Client: The target is anthranilate phosphoribosyltransferase from Halobacteria: MTDAYVHISAESTSVLHAAREVAEIEEVTSAHVVTGEYDVIAQIELDNPDGLPHVVAEKIQNAPPVEGTMTSVAYEAE

The starting design is an 80-residue minibinder: SSIAEIIQAWIDVAGKFGKKAGRDMRAKAQQIVADVEAGNPGRRKLQDMLIAQQVAQAHDRIVARAIRELRRAGKLKLNQ

The predicted pose of the binder on its target:
């Protein structure tokens, strides 16, 4: 189950590089280059929700091609 | 994990990017909790969902600024 979606802005010449870097992260189950306001969307699955800050900040935001993120915490629709 | 534990995790990680980032994150998280609870009385599950979302987005903005400042100063290690 997807626990979060992270929308990623990348430096304009580095969008594919950013998507590939992000896709290699263990907690990232998919990363897609997208059209619109952001450049990449990553899907995150976690064993423990307390792990989300580490993934977002230290693995995604800290990656050099990433210029910014917008994290959406996901809840199942009922 | 309780909402308090989730909030603390975001604060702790922001603090890894500088003392100011940690203080800003704590202050913003406190503001978010107060505003969400006041705006949604008696609705604990909704409050927790809104807090988690707003705290995550506040963290993203605070850490992005901290990373830009560290990179400008040549103090951030690359994560590759």
């Amino acid at each position: 189950m997807t626990d979060a979606y992270v929308h990623i802005s990348a430096e304009s010449t580095s969008v594919l590089h950013a998507a590939r870097e992000v896709a290699e992260i263990e907690e990232v189950t998919s990363a897609h280059v997208v059209t619109g306001e952001y450049d990449v969307i990553a899907q995150i699955e976690l064993d423990n929700p307390d792990g989300l800050p580490h993934v977002v900040a230290e693995k995604i935001q800290n990656a050099p091609p990433v210029e910014g993120t917008m994290t959406s915490v996901a809840y199942e629709a009922e | 994990s309780s909402i308090a534990e989730i909030i603390q995790a975001w604060i702790d990680v922001a603090g890894k990017f500088g003392k100011k980032a940690g203080r800003d994150m704590r202050a913003k998280a406190q503001q978010i909790v107060a505003d969400v609870e006041a705006g949604n009385p008696g609705r604990r599950k909704l409050q927790d969902m809104l807090i988690a979302q707003q705290v995550a987005q506040a963290h993203d903005r605070i850490v992005a600024r901290a990373i830009r400042e560290l990179r400008r100063a040549g103090k951030l290690k690359l994560n590759q």

Consultant: All structures and shifts in binding here are computational predictions, unconfirmed by measurement.

Client: The binder's Asn79 hydrogen-bonds to the backbone of target Glu58 and rests against Asn62. Should N79E be avoided?

Consultant: Not necessarily; it's predicted to be neutral. Glu79 makes no lasting contact with the target, so the asparagine's contacts probably contribute little. The starting design remains the incumbent, the best so far.

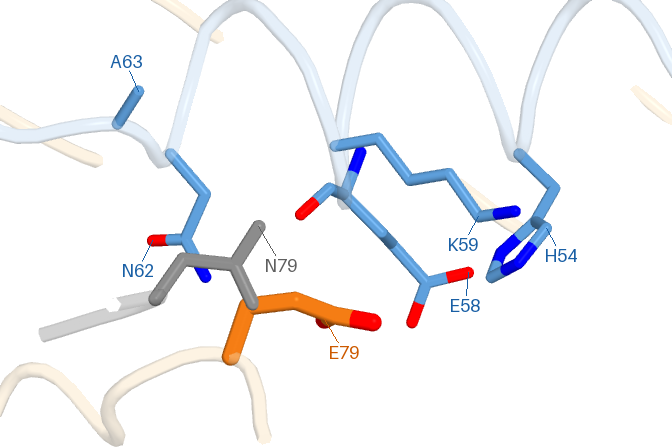
N79E near target Glu58 and Asn62, with the old side chain gray, the new one orange and target residues blue. Dashes in these pictures mark polar contacts in a single prediction; a bond that most other predictions lack is treated as absent in the text.

Client: The binder's His59 lies against target Ala57. Say what H59Y does to the interaction.

Consultant: Nothing notable; the modelled interaction holds. Tyr59 touches target Pro53, Val56 and Ala57 and hydrogen-bonds to the Pro53 backbone. Losses elsewhere, such as binder Val63 leaving target Gln61, may offset that. The incumbent stays.

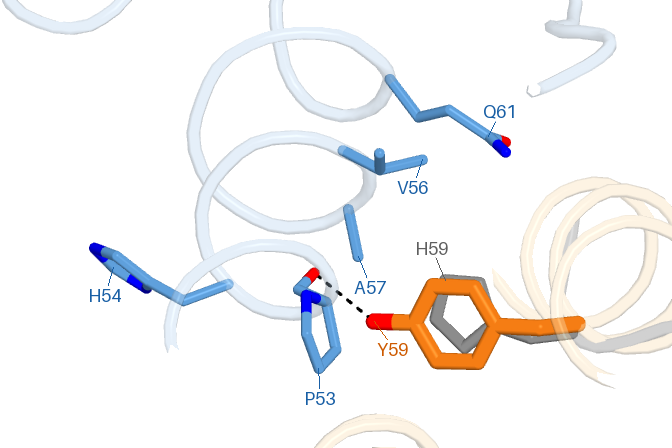
H59Y beside target Pro53, Val56 and Ala57.

Client: Binder Gln53 hydrogen-bonds to the backbone of target Thr71 and Val73 and leans on Ser72, while binder Lys77 grazes target Asn62. Explain briefly how Q53Y+K77H changes binding.

Consultant: It sharply erodes predicted binding, and the design is dropped. No reliable bound arrangement emerges. A bulky ring may be unable to reproduce the amide's bonds to the target strand, though the two changes aren't separated.

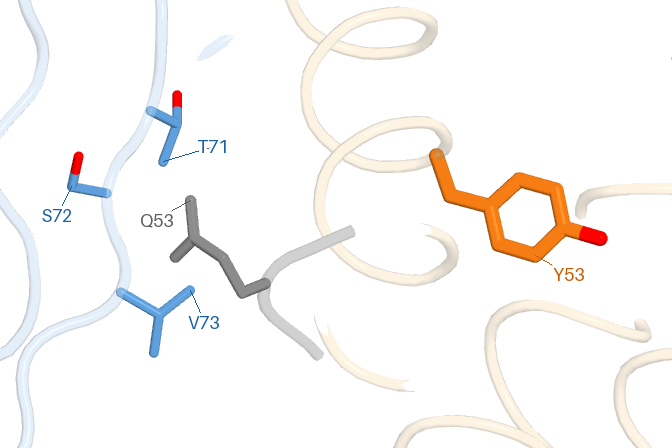
Q53Y overlaid on the earlier design's pose, with target Thr71, Ser72 and Val73.

Client: Q53N+L76K replaces that same strand-binding glutamine, plus binder Leu76, which only brushes target Asn62. Can you tell me how binding shifts, if at all?

Consultant: It shifts upward in the prediction, and this design becomes the incumbent. The shorter Asn53 keeps the bond to the target's Val73 backbone, while binder Gln57 picks up the backbone of target Thr71. Lys76 has no steady partner on the target. Sharing the strand between two amides may help, but neither change can take the credit alone.

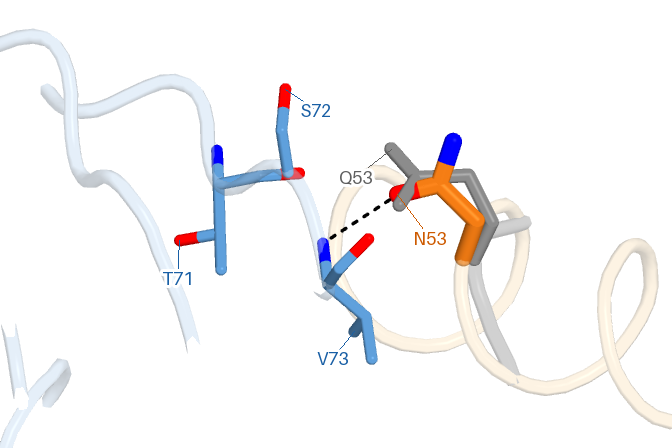
Q53N beside target Thr71, Ser72 and Val73.

Client: Binder Met49 sits against target Tyr75, and Gln57 lies on target Met70 while bonding to the Thr71 backbone. Is M49I+Q57H bad news for binding?

Consultant: Yes, it's predicted to be very bad news, so neither change is kept. Ile49 and His57 retain the same partners. Some neighboring packing goes, including binder Asp60 against target Thr71, but the contacts don't explain so large a fall.

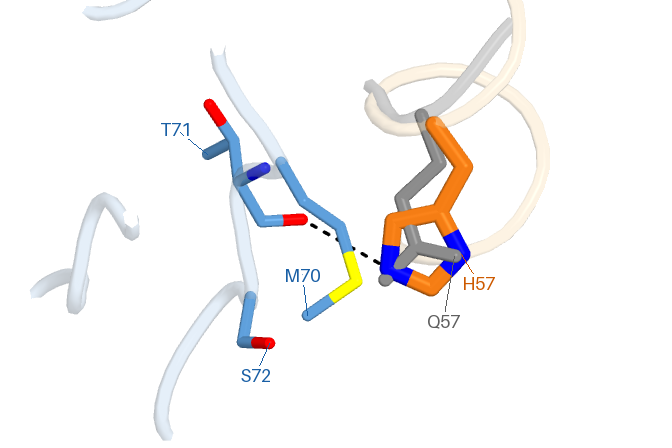
Q57H beside target Met70, Thr71 and Ser72.

Client: Q57W alone replaces the glutamine that meets target Met70 and Thr71. Does this design retain less affinity than the incumbent?

Consultant: Yes, it's expected to retain far less, and Gln57 stays. The binder can't be placed on the target with confidence. The site probably favors a slim, flexible amide that can lie along the methionine while reaching the backbone.

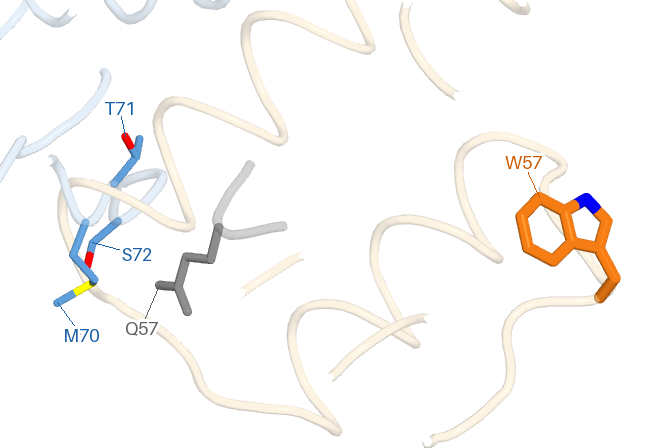
Q57W overlaid on the earlier design's pose, with target Met70, Thr71 and Ser72.

Client: Binder Ala56 nestles against target Thr71, next to Gln57 and its backbone bond. Should A56F+Q57A be avoided?

Consultant: Yes, computed binding drops steeply, and the incumbent stands. Phe56 reaches target Leu52, Pro53 and Val56 as well as Thr71, but Ala57 loses hold of the target, and binder Asp60 no longer packs against Thr71. Either the added hydrophobic contact can't make up for the glutamine, or the ring itself disturbs the fit.

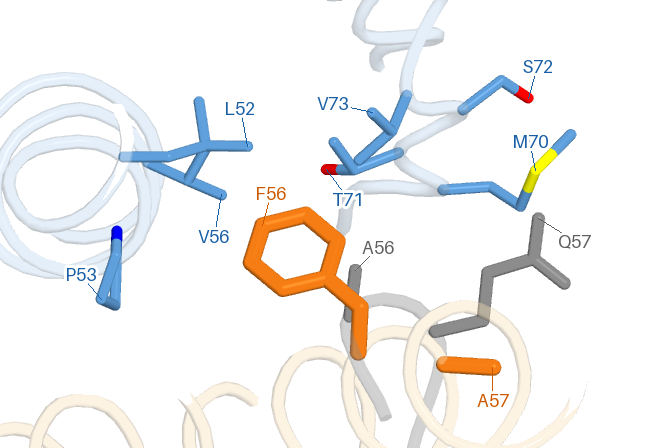
A56F+Q57A among target Leu52, Pro53, Val56, Met70 and Thr71.

Client: The binder's last residue, Gln80, has no stable contact with the target. Say what Q80N does to the interaction.

Consultant: Nothing notable; the predicted interaction holds. Asn80 is equally unengaged, which likely explains why shortening the side chain doesn't matter. The change isn't carried forward.

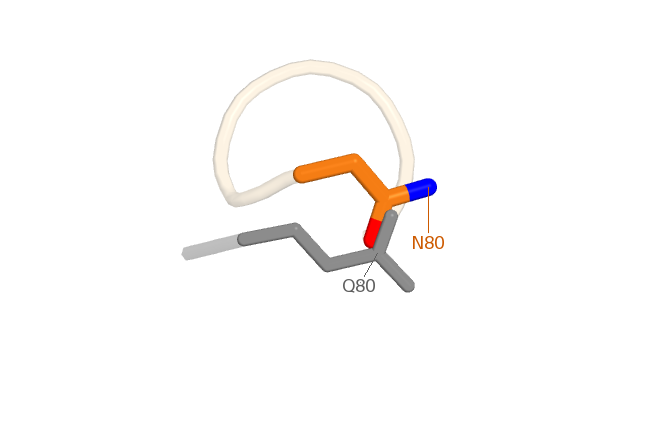
Q80N, with no target residue close enough to draw.

Client: Binder Ala56 touches target Thr71, and binder Arg71 skims target Gln61 through Pro64, plus Val66. Explain briefly how A56E+R71N changes binding.

Consultant: It severely erodes modelled binding, so both original residues stay. No convincing complex appears. Glutamate may force bulk and charge into a spot suited to a methyl group, although losing the arginine could also matter.

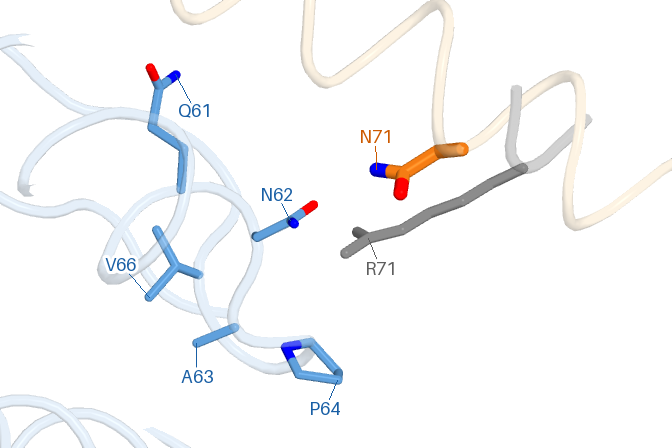
R71N overlaid on the earlier design's pose, near target Gln61, Asn62 and Pro64.

Client: Binder Phe17 rests on target Ala57 and Glu58. How does binding shift, if at all, with F17Y?

Consultant: It doesn't shift appreciably in the prediction, and Phe17 stays. Tyr17 covers the same residues, suggesting that the ring does the work and the hydroxyl adds little.

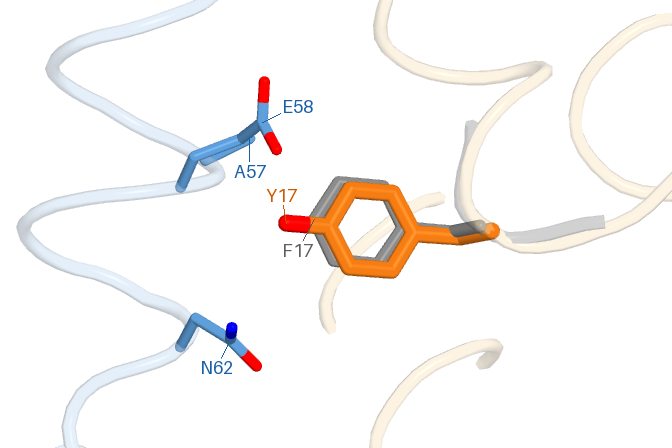
F17Y beside target Ala57, Glu58 and Asn62.

Client: Q57K+R71L replaces the binder's glutamine on target Met70 and Thr71, and its arginine loosely near target Asn62. Is that bad news for binding?

Consultant: Yes, very bad news by prediction, and the design is set aside. It finds no dependable position on the target. Lysine's charged tip is plausibly a poor substitute for the amide, in line with the other Gln57 replacements, but R71L may share the blame.

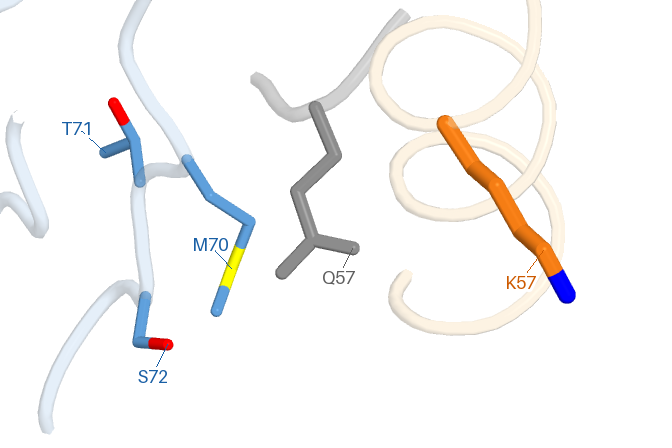
Q57K overlaid on the earlier design's pose, with target Met70, Thr71 and Ser72.

Client: A56M changes only the binder's alanine against target Thr71. Does it retain less affinity than the incumbent?

Consultant: Yes, its computed affinity is far lower, so Ala56 stays. Its placement on the target is uncertain. Since even a flexible, uncharged side chain does this alone, size is the likely problem, which also fits the phenylalanine and glutamate designs.

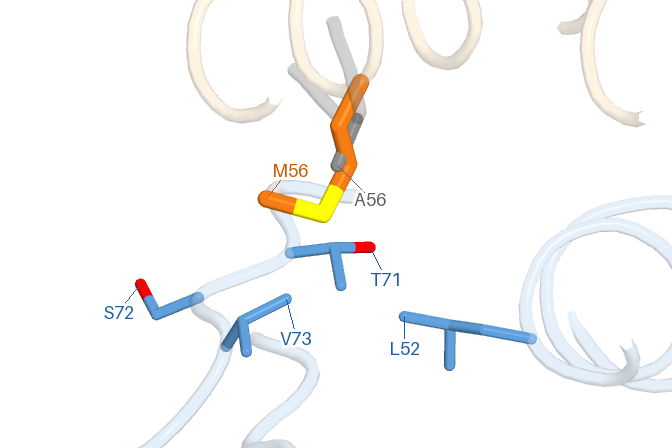
A56M near target Leu52, Thr71 and Val73.

Client: Trp10, on the binder's first helix, lies against target Leu52 and Pro53. Should W10H be avoided?

Consultant: No, it boosts predicted binding, and it joins Q53N+L76K in the new incumbent. His10 touches only Pro53, while binder Ser1 gains packing against target Pro49 and Asp50. The smaller ring may let this end of the binder settle closer, even though binder Glu5 ends up near the like-charged Asp50.

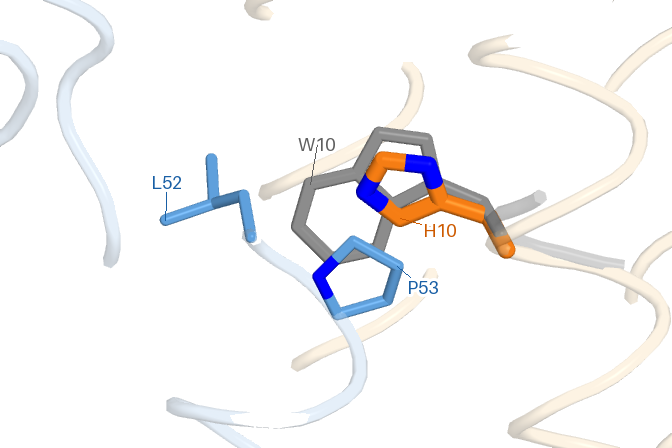
W10H beside target Leu52 and Pro53.

Client: Binder Asn53 hydrogen-bonds to the backbone of target Val73. Explain briefly how N53M changes binding.

Consultant: It greatly erodes expected binding, and Asn53 is kept. There is no trustworthy bound structure to inspect. Methionine lacks the amide, so, as with tyrosine here, the likely cost is lost pairing with the target backbone.

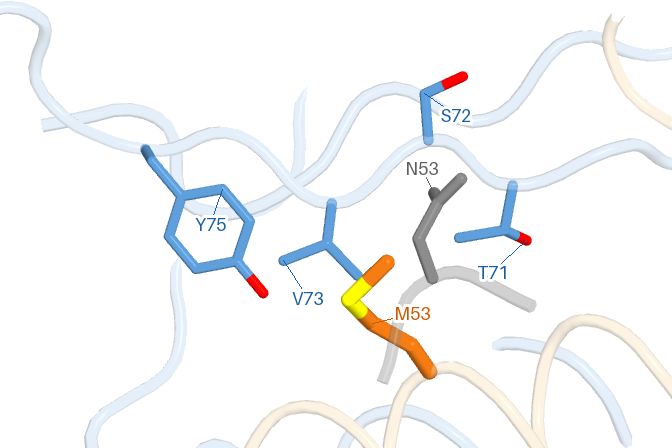
N53M near target Thr71, Ser72, Val73 and Tyr75.

Client: Binder Ala52 grazes target Val73 and Tyr75. Binder Asp60 hydrogen-bonds to target Thr69 and Thr71, touches Met70, and has a backbone hydrogen bond with Gln61. How does binding shift, if at all, with A52H+D60Y?

Consultant: It shifts far downward in the prediction, leaving the incumbent in place. No clear binding mode emerges. Tyrosine probably dismantles the network that the compact carboxylate makes with the threonines, though added bulk at binder position 52 could contribute.

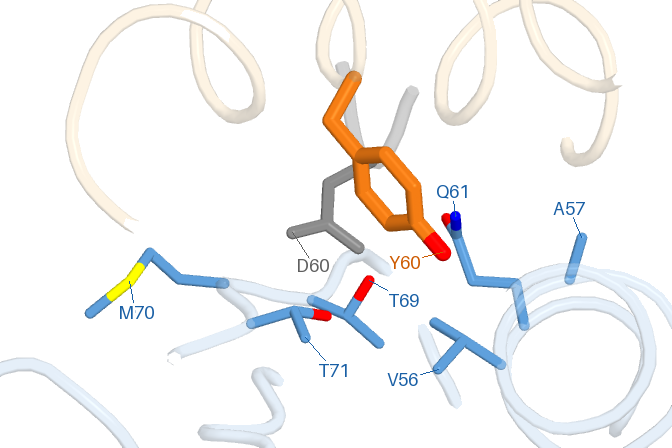
D60Y overlaid on the earlier design's pose, with target Gln61, Thr69, Met70 and Thr71.

Client: Gly39, in the binder's second helix, makes no steady target contact, and Asn53 holds the backbone of target Val73. Does G39A+N53Q retain less affinity than the incumbent?

Consultant: No, it's predicted to retain about the same, and the incumbent stays. Ala39 remains out of contact, while Gln53 again bonds to the backbone of target Thr71 and Val73 and leans on Ser72. Either amide seems to serve, which cautions against crediting the earlier Q53N+L76K gain to asparagine alone.

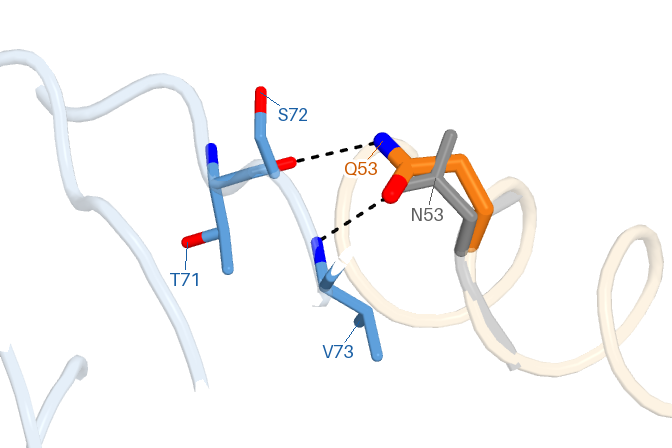
N53Q beside target Thr71, Ser72 and Val73.

Client: Which design is best overall?

Consultant: The one carrying W10H+Q53N+L76K, which has a confidently modelled interface and is predicted to bind far better than the start: SSIAEIIQAHIDVAGKFGKKAGRDMRAKAQQIVADVEAGNPGRRKLQDMLIANQVAQAHDRIVARAIRELRRAGKKKLNQ

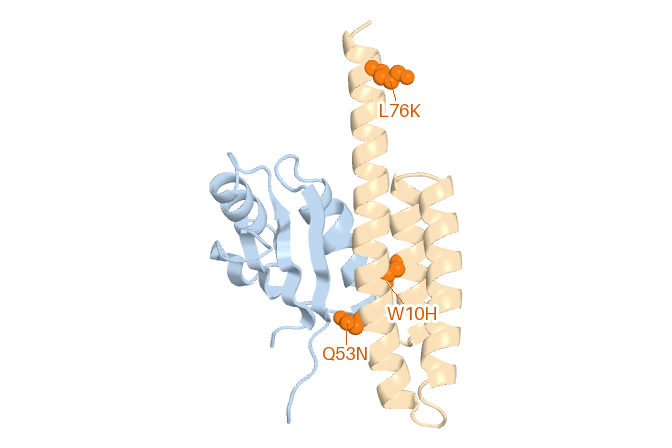
The whole final complex, with the target pale blue, the binder pale orange and the side chains of W10H+Q53N+L76K as orange spheres.

Client: What does this target want from a binder?

Consultant: The predictions favor a helix that lays compact polar side chains along the target strand from Thr69 to Val73. On the binder's third helix, that means asparagine or glutamine at 53, a small alanine at 56, glutamine at 57 and probably aspartate at 60, whose replacement comes only in a pair.

The binder's first helix covers the target helix from Pro49 to Glu58. There the predictions favor histidine over tryptophan at binder position 10 and accept phenylalanine or tyrosine at 17. Binder Val13 adds packing and Lys16 forms a salt bridge with target Glu58, though neither is varied.

Binder positions 59, 79 and 80 tolerate the changes tried, with no predicted gain. The predictions argue against enlarging Ala56, or trading the hydrogen-bonding side chains at 53, 57 and 60 for rings or hydrophobic groups.